# Designing a minibinder for a galactitol phosphotransferase subunit

The target is the galactitol-specific phosphotransferase enzyme IIB component from Clostridium sp. D5.

Target sequence: MKEMQIMKKIVVACGSGIATSTTVASAIRELCAEERIPVKIESIDLKNLENEIQGADIYVGIINAAEIDKTGVKYGVETINGIPFLTGVGIEEEFEKLKKILLK

Starting minibinder: SNKAKEIKKILDFIKEKIEDVEEAEEDGDVEELLKQLKDLIDLLEDIIKYVDKRPDNKVFRKMDKKLKKFLKNVKKEYKDLKKENN

A model of the two together, with the target as the first chain:
């Protein structure tokens, strides 16, 4: 089915423990569900990034914009800023960016 | 504007404390991690209290909703980590 061929994998990673990445992942899941966009979202520890980012389409990083960009370049993945999903500030704009990637 | 600067300041405080938690996690220093998680809880509670007093601000209402969810998860992590290290 065409829908299964378009399902994108999102990896959410933060080095500050599970709470931050879990909160961001939950927010993204809710927004995607509201718009009926199928996604695969994994909340991971940064220690496991190299292994878990394999096959990912999108990396959601939380803390340092420069490190998020470096990760995107290093692994060849699209990047999203996790902070708007955590705080609510700028969430509409960042989700629009995310949707454009998901619906390519 | 003064509200945009205030929001940026709040966001910077949150980012800085999350970075402190991340450094403690990377160092593997459980006592420091517990301290930084507690400080993050205190910061989030202070921010929530501040924005709750200003309900006319639409951005603050969004922040309040999201930060309460984040705070709940941070408190769970703090509690779980504290039990494991007693």
């Amino acid at each position: 089915m065409k829908e299964m061929q378009i399902m994108k994998k999102i990896v959410v990673a933060c080095g500050s423990g599970i709470a931050t990445s879990t909160t961001v992942a939950s927010a993204i899941r809710e927004l995607c569900a509201e718009e009926r966009i199928p996604v695969k979202i994994e909340s991971i520890d940064l220690k496991n990034l190299e292994n878990e980012i394999q096959g990912a389409d999108i990396y959601v990083g939380i803390i340092n914009a420069a490190e998020i960009d470096k990760t995107g370049v290093k692994y060849g993945v699209e990047t999203i800023n996790g902070i708007p999903f955590l705080t609510g500030v700028g969430i509409e704009e960042e989700f629009e960016k995310l949707k454009k990637i998901l619906l390519k | 504007s003064n509200k945009a600067k205030e929001i940026k300041k709040i966001l910077d405080f949150i980012k800085e404390k999350i970075e402190d938690v991340e450094e403690a996690e990377e160092d593997g220093d459980v006592e420091e991690l517990l301290k930084q998680l507690k400080d993050l809880i205190d910061l989030l509670e202070d921010i929530i209290k501040y924005v709750d007093k200003r309900p006319d601000n639409k951005v603050f209402r969004k922040m309040d909703k999201k930060l309460k969810k984040f705070l709940k998860n941070v408190k769970k992590e703090y509690k779980d980590l504290k039990k494991e290290n007693n």

All structures and outcomes here are computed predictions, and none has been measured in an experiment.

## Helix 3 beside the target's Glu92

Step 1 makes the substitution K62P in the binder's third helix, where Lys62 forms a salt bridge with the target's Glu92. The change is predicted to destabilize the complex severely, so the starting design remains the parent sequence, the best design so far on which each step builds. Pro62 only grazes the target's Thr87 and Gly88, and the salt bridge is gone. Proline also lacks the backbone hydrogen that a helix needs for its hydrogen bonds, so it probably distorts this part of the binding surface.

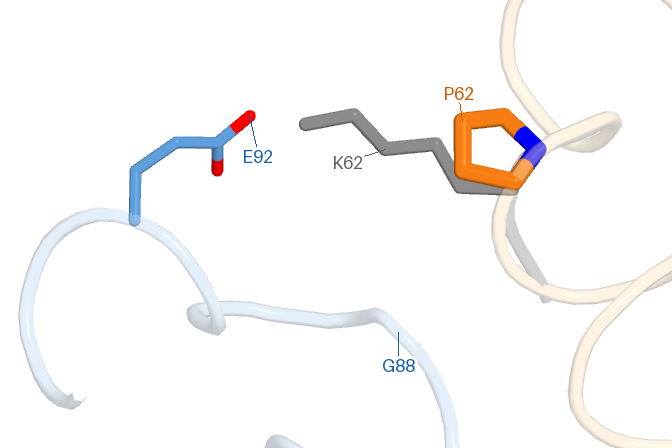
K62P near the target's Gly88 and Glu92, with the old side chain in gray, the new one in orange and target residues in blue. Dashes in these pictures mark polar contacts in a single prediction; the description keeps to bonds found in a majority of the models.

## Helix 1 against the Gly15 loop

Step 2 is E22A. The binder's Glu22, on helix 1, rests against Gly15 and Ser16 in a target loop. Predicted affinity rises, and Ala22 joins the parent sequence. Alanine keeps the same neighbors, while on helix 3 the binder's Val74 now meets the target's Ala19 and its Glu77 meets the target's Ile18. A small, helix-friendly residue probably lets the binder settle against the loop without having to bury a charge.

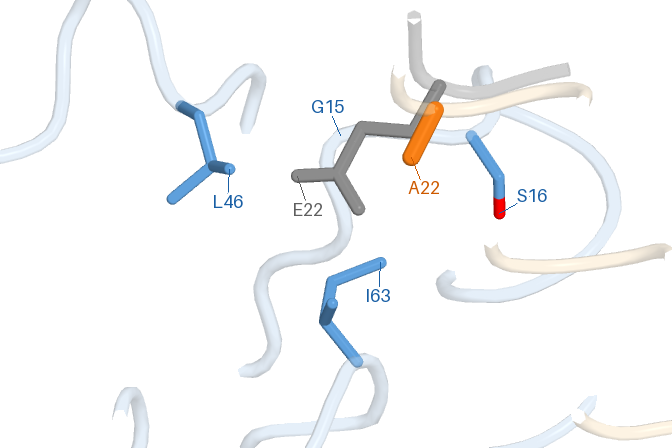
E22A beside the target's Gly15 and Ser16, with Leu46 and Ile63 also drawn.

## The middle of helix 3

In step 3, K66Y replaces a binder lysine that lies along the target's Thr87 and Gly88. The substitution is predicted to stabilize the complex and is carried forward. Tyr66 retains those contacts and reaches the target's Ile91, a nonpolar surface that an aromatic ring likely covers better than a flexible, charged chain. Elsewhere, the binder's Glu25 is no longer close to the like charge of the target's Asp45, which may also help.

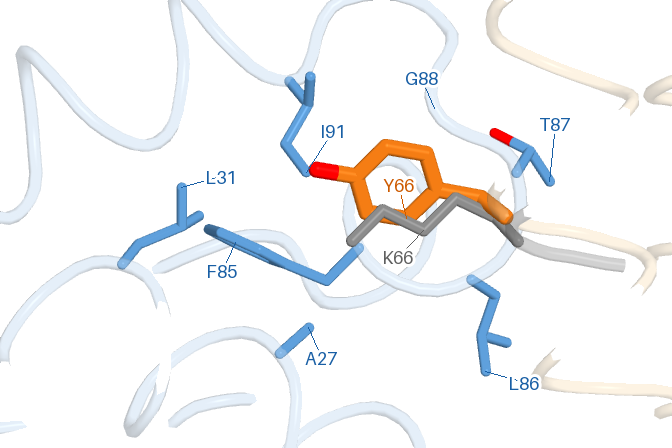
K66Y among the target's Ala27, Leu31, Phe85, Leu86, Thr87, Gly88 and Ile91.

Step 4 tests F70T one helical turn along, where the binder's Phe70 nestles against the target's Thr20, Thr23 and Leu86. Predicted affinity falls, and phenylalanine stays. Thr70 makes a hydrogen bond to the backbone of the target's Leu86 but gives up the ring's packing, and the binder's Asn73 no longer lies against the target's Ala19. The polar contact apparently cannot pay for the lost nonpolar surface.

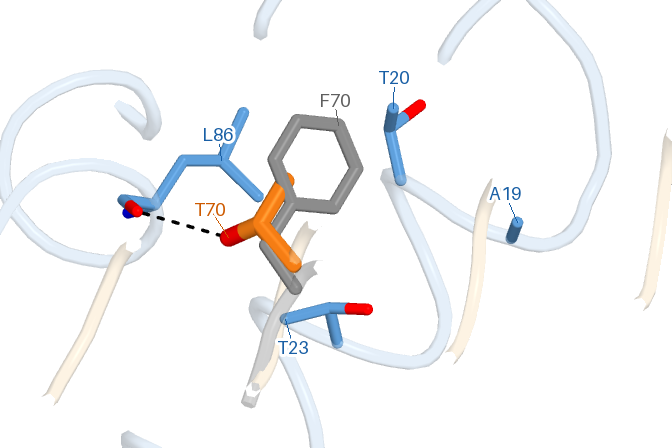
F70T facing the target's Ala19, Thr20, Thr23 and Leu86.

## Around the rim of the interface

Step 5 combines E25R, D52K, K62L and E77Q. The binder's Glu25 only brushes the target's Gly15 and Gly17, and Asp52, on helix 2, has no lasting contact with the target. Lys62 touches the target's Gly88 and pairs with its Glu92. Glu77 lies against the target's Gly17, Ile18 and Ala19, hydrogen-bonding to the backbone of the latter two. The combination is predicted to be beneficial, and all four substitutions enter the parent sequence.

Arg25 now forms a salt bridge with the target's Asp45, hydrogen-bonds to the Gly15 backbone and rests on Gly17. Gln77 bonds to the backbone of the target's Ser16 and Ala19. Leu62 keeps the contact with Gly88, while the binder's Lys58 takes over the salt bridge to Glu92. Lys52 stays clear of the target. The binder's Tyr66 also reaches the target's Ala27, though Val74 loosens from Ala19. Better charge matching is a plausible explanation, but no single substitution can take the credit.

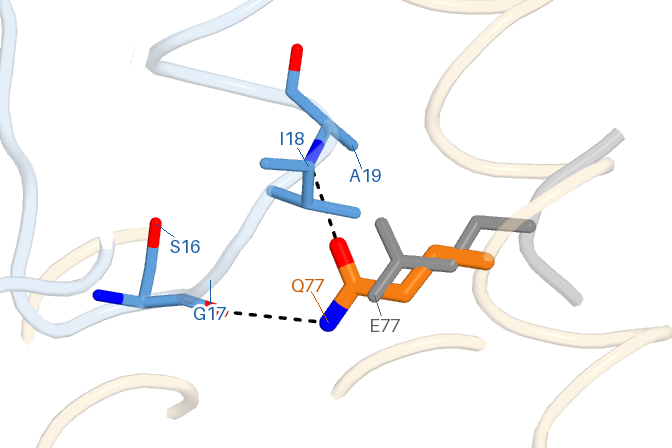
E77Q beside the target's Ser16, Gly17, Ile18 and Ala19.

Step 6 brings R25E, K58L, L67Y and N73L. In the parent sequence, Arg25 engages the target's Gly15 loop and Asp45, and Lys58 pairs with the target's Glu92. Leu67 sits on the target's Thr87, while Asn73 touches its Ala19 and hydrogen-bonds to its Thr23. This set is predicted to be strongly deleterious and is discarded. No reliable binding geometry emerges, so there are no new contacts to read. Removing the salt bridges and a hydrogen bond while enlarging position 67 may be too much at once. Glu25 alone is an unlikely explanation, since the starting design docks with it.

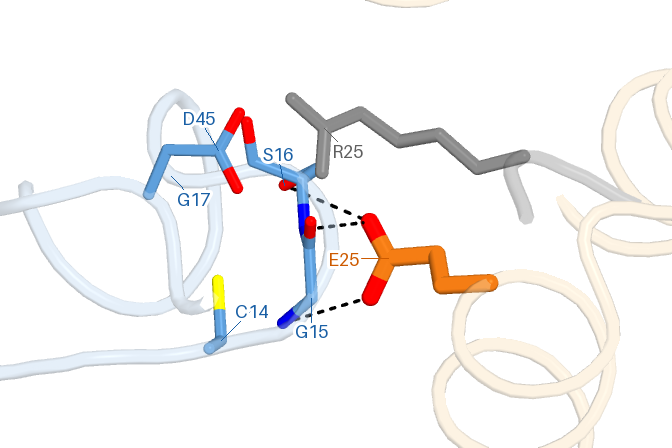
R25E near the target's Cys14 to Gly17 loop and Asp45.

## Helix 3 along the target's Ala19 to Glu30 stretch

Step 7, K69A, shortens the binder lysine that forms a salt bridge with the target's Glu30. The substitution is predicted to be neutral, and the parent sequence keeps Lys69. Alanine makes only a glancing contact with the target's Thr23, and a contact between the binder's Val59 and the target's Val89 drops out. The salt bridge seems to add little, as is common when water competes for both charges.

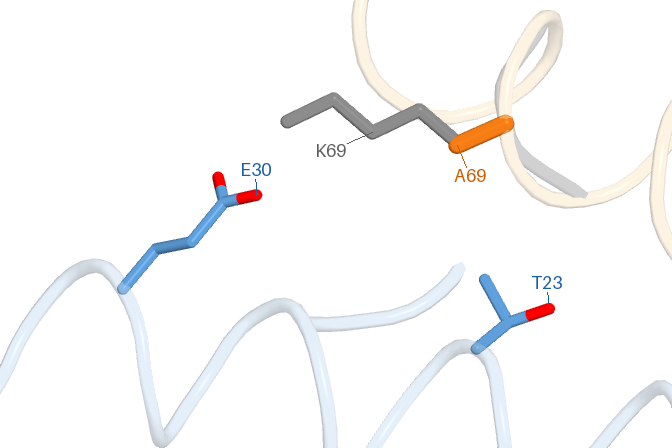
K69A with the target's Thr23 and Glu30.

Step 8 is V74A, at a binder valine that only skims the target's Ala19. Predicted affinity holds steady, so Val74 remains. Alanine is just as lightly engaged, although the binder's Phe70 picks up the target's Ala19 and its Arg25 picks up Ser16. With so little contact at position 74, trimming the side chain probably has little to take away.

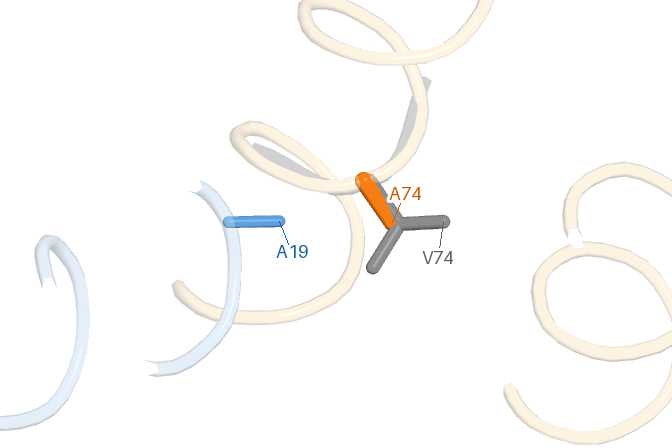
V74A opposite the target's Ala19.

## Facing the target's Asp45 and Glu92

In step 9, R25K replaces the binder arginine that touches the target's Gly17, bonds to the Gly15 backbone and pairs with Asp45. The complex is predicted to be about as stable as before, and arginine is retained. Lys25 preserves the salt bridge and the Gly17 contact but loses the backbone hydrogen bond. That bond appears dispensable, and either long, basic side chain can serve.

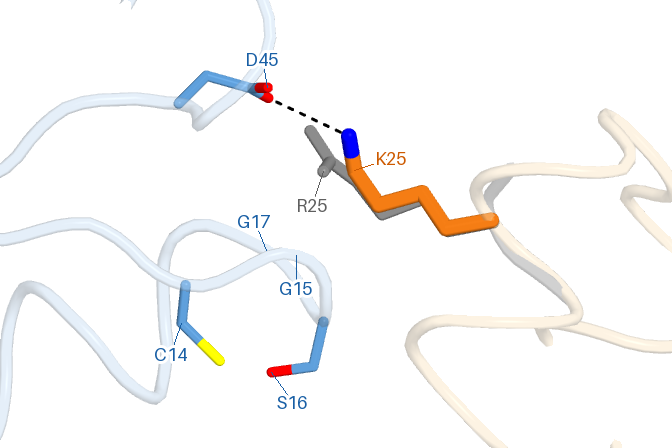
R25K beside the target's Gly15, Ser16, Gly17 and Asp45.

Step 10 applies K58F to the binder lysine paired with the target's Glu92. The predicted effect is neutral, leaving the parent sequence unchanged. Phe58 hardly reaches the glutamate and cannot form a salt bridge. A charge pair with Glu92 thus looks optional, which supports helix distortion as the main problem with proline in step 1.

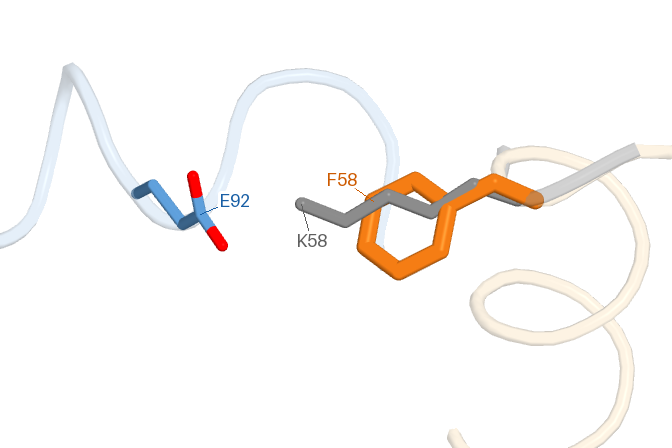
K58F next to the target's Glu92.

## Across helices 1 and 3

Step 11 groups I18R, R25F, K58R and M63Q. The binder's Ile18 leans on the target's Ile63, and the binder's Met63 on the target's Val89. Arg25 and Lys58 hold their salt bridges to the target's Asp45 and Glu92. Predicted affinity falls sharply, and the set is dropped. The variant has no dependable modelled position on the target. Putting charged or polar groups into these nonpolar contacts is a likely cause, though phenylalanine at position 25 may contribute too.

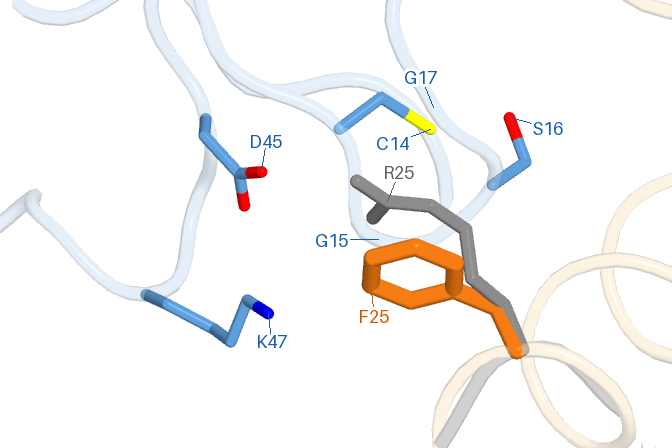
R25F, with the variant overlaid on the parent's pose, near the target's Gly15 loop, Asp45 and Lys47.

Step 12, Q77E, reverses one substitution from step 5. The binder's Gln77 touches the target's Ala19 and hydrogen-bonds to the backbone of Ser16 and Ala19. The reversal is predicted to be neutral, and glutamine stays. Glu77 keeps the Ala19 interactions but not the bond to Ser16. Meanwhile, the binder's Arg25 shifts its hydrogen bond from the target's Gly15 to Ser16 and loses the Asp45 salt bridge. Glutamine alone therefore seems not to explain the gain in step 5, and even the Asp45 pairing looks replaceable.

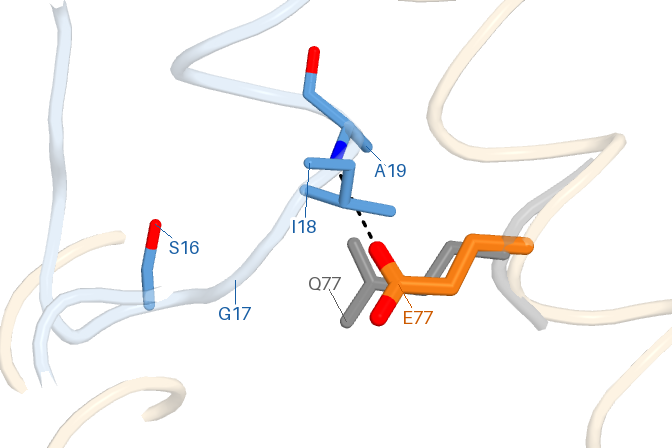
Q77E against the target's Ser16, Gly17, Ile18 and Ala19.

Step 13 makes I7V near the start of helix 1, where the binder's Ile7 contacts the target's Val89. There is no real change in predicted affinity, and Ile7 is kept. Val7 still reaches Val89, although the binder's Val59 no longer does. A slightly smaller branched side chain appears to do the same job.

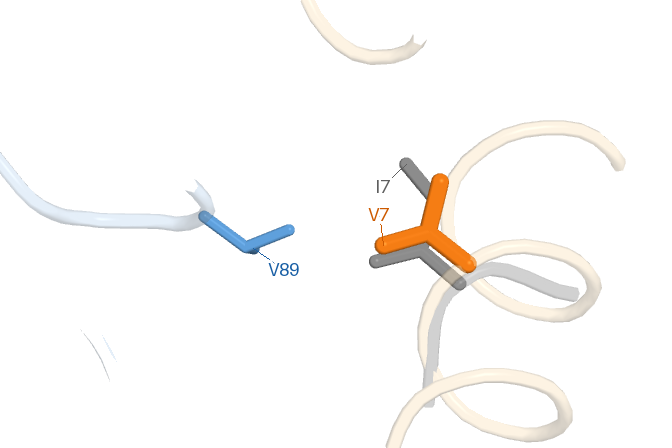
I7V beside the target's Val89.

Step 14 combines R25F, K58E, L67E and Q77K. The binder's Arg25 and Lys58 pair with the target's Asp45 and Glu92, Leu67 covers the target's Thr87, and Gln77 bonds to the backbone of its Ser16 and Ala19. Together these substitutions are predicted to destabilize the complex greatly, and none is kept. The model cannot place the binder with confidence, so the reasons are guesses. Glu58 could repel the target's Glu92, Glu67 could bury a charge, and Lys77 cannot accept hydrogen bonds with its side chain. Phe25 appears here as in step 11, but is never tested alone.

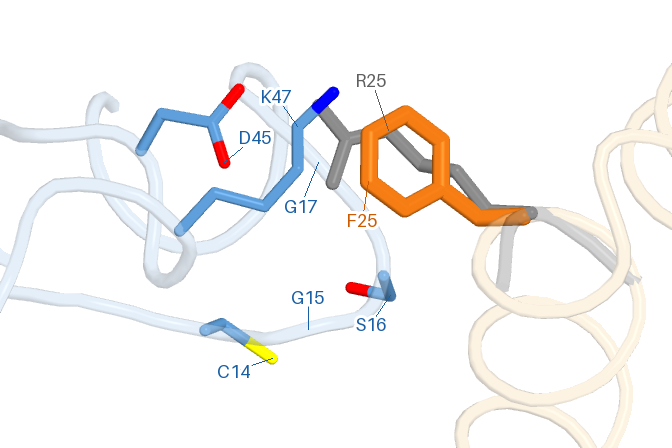
R25F in this variant, superimposed on the parent's pose, with the target's Gly15 loop, Asp45 and Lys47.

Step 15 is V21I, enlarging the binder valine that rests on the target's Ser16. Predicted affinity stays level, so the parent sequence keeps valine. Ile21 meets the same serine, which the binder's Arg25 now also touches, while its Val59 slips off the target's Val89. The extra carbon seems to fit without finding any new surface.

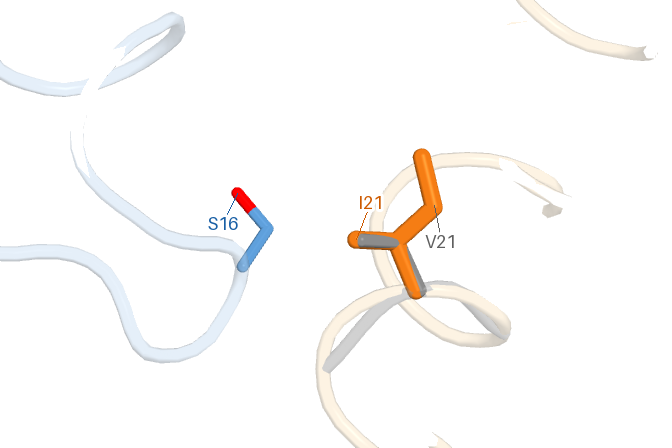
V21I against the target's Ser16.

Step 16 brings I7V, E19Q, K58R and L67F. The binder's Ile7, Glu19 and Leu67 touch the target's Val89, Ile63 and Thr87, respectively, and Lys58 pairs with the target's Glu92. The set is predicted to be neutral and is not adopted. Each new side chain keeps its predecessor's partner, though the binder's Val59 again loses the target's Val89. These fairly conservative swaps probably preserve the chemistry at each site. Phenylalanine is tolerated at position 67 in this company, so ring size alone is unlikely to explain step 6.

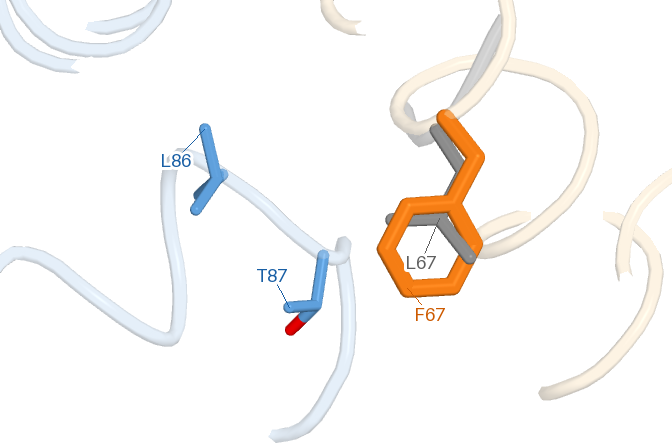
L67F near the target's Leu86 and Thr87.

## The whole interface

The best design comes from step 5 and carries E22A, E25R, D52K, K62L, K66Y and E77Q. Its modelled interface is confident, and its predicted binding is far better than that of the starting design.

Final sequence: SNKAKEIKKILDFIKEKIEDVAEAREDGDVEELLKQLKDLIDLLEDIIKYVKKRPDNKVFRLMDKYLKKFLKNVKKQYKDLKKENN

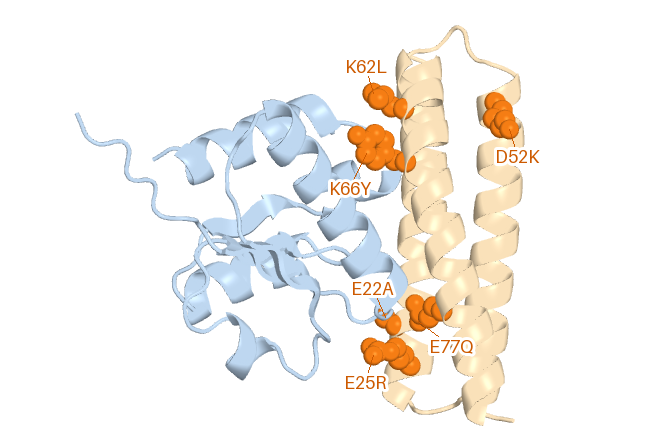
The whole final complex, with the target in pale blue, the binder in pale orange and the side chains that differ from the start as orange spheres.

The predictions favor a binder that lays helices 1 and 3 over the target with close nonpolar packing. The clearest preferences are for a small residue at binder position 22, against the target's Gly15 and Ser16, and for aromatic rings on helix 3. Tyr66 covers the target's Ala27, Thr87, Gly88 and Ile91, while Phe70 covers its Thr20, Thr23 and Leu86. Nonpolar side chains at binder positions 7, 11, 18, 21, 63 and 67 complete the surface, with some freedom in size at 7, 21 and 67.

Around that core, the models are more permissive. They accept arginine or lysine at binder position 25, near the target's Asp45, and glutamine or glutamate at 77, bonding to the target's backbone. The salt bridges from binder positions 58 and 69 can each be removed at little predicted cost. The predictions argue against proline at position 62 and a small polar residue at 70. More tentatively, because the evidence comes from combined substitutions, they disfavor putting charges into the nonpolar contacts or stripping away several polar interactions at once.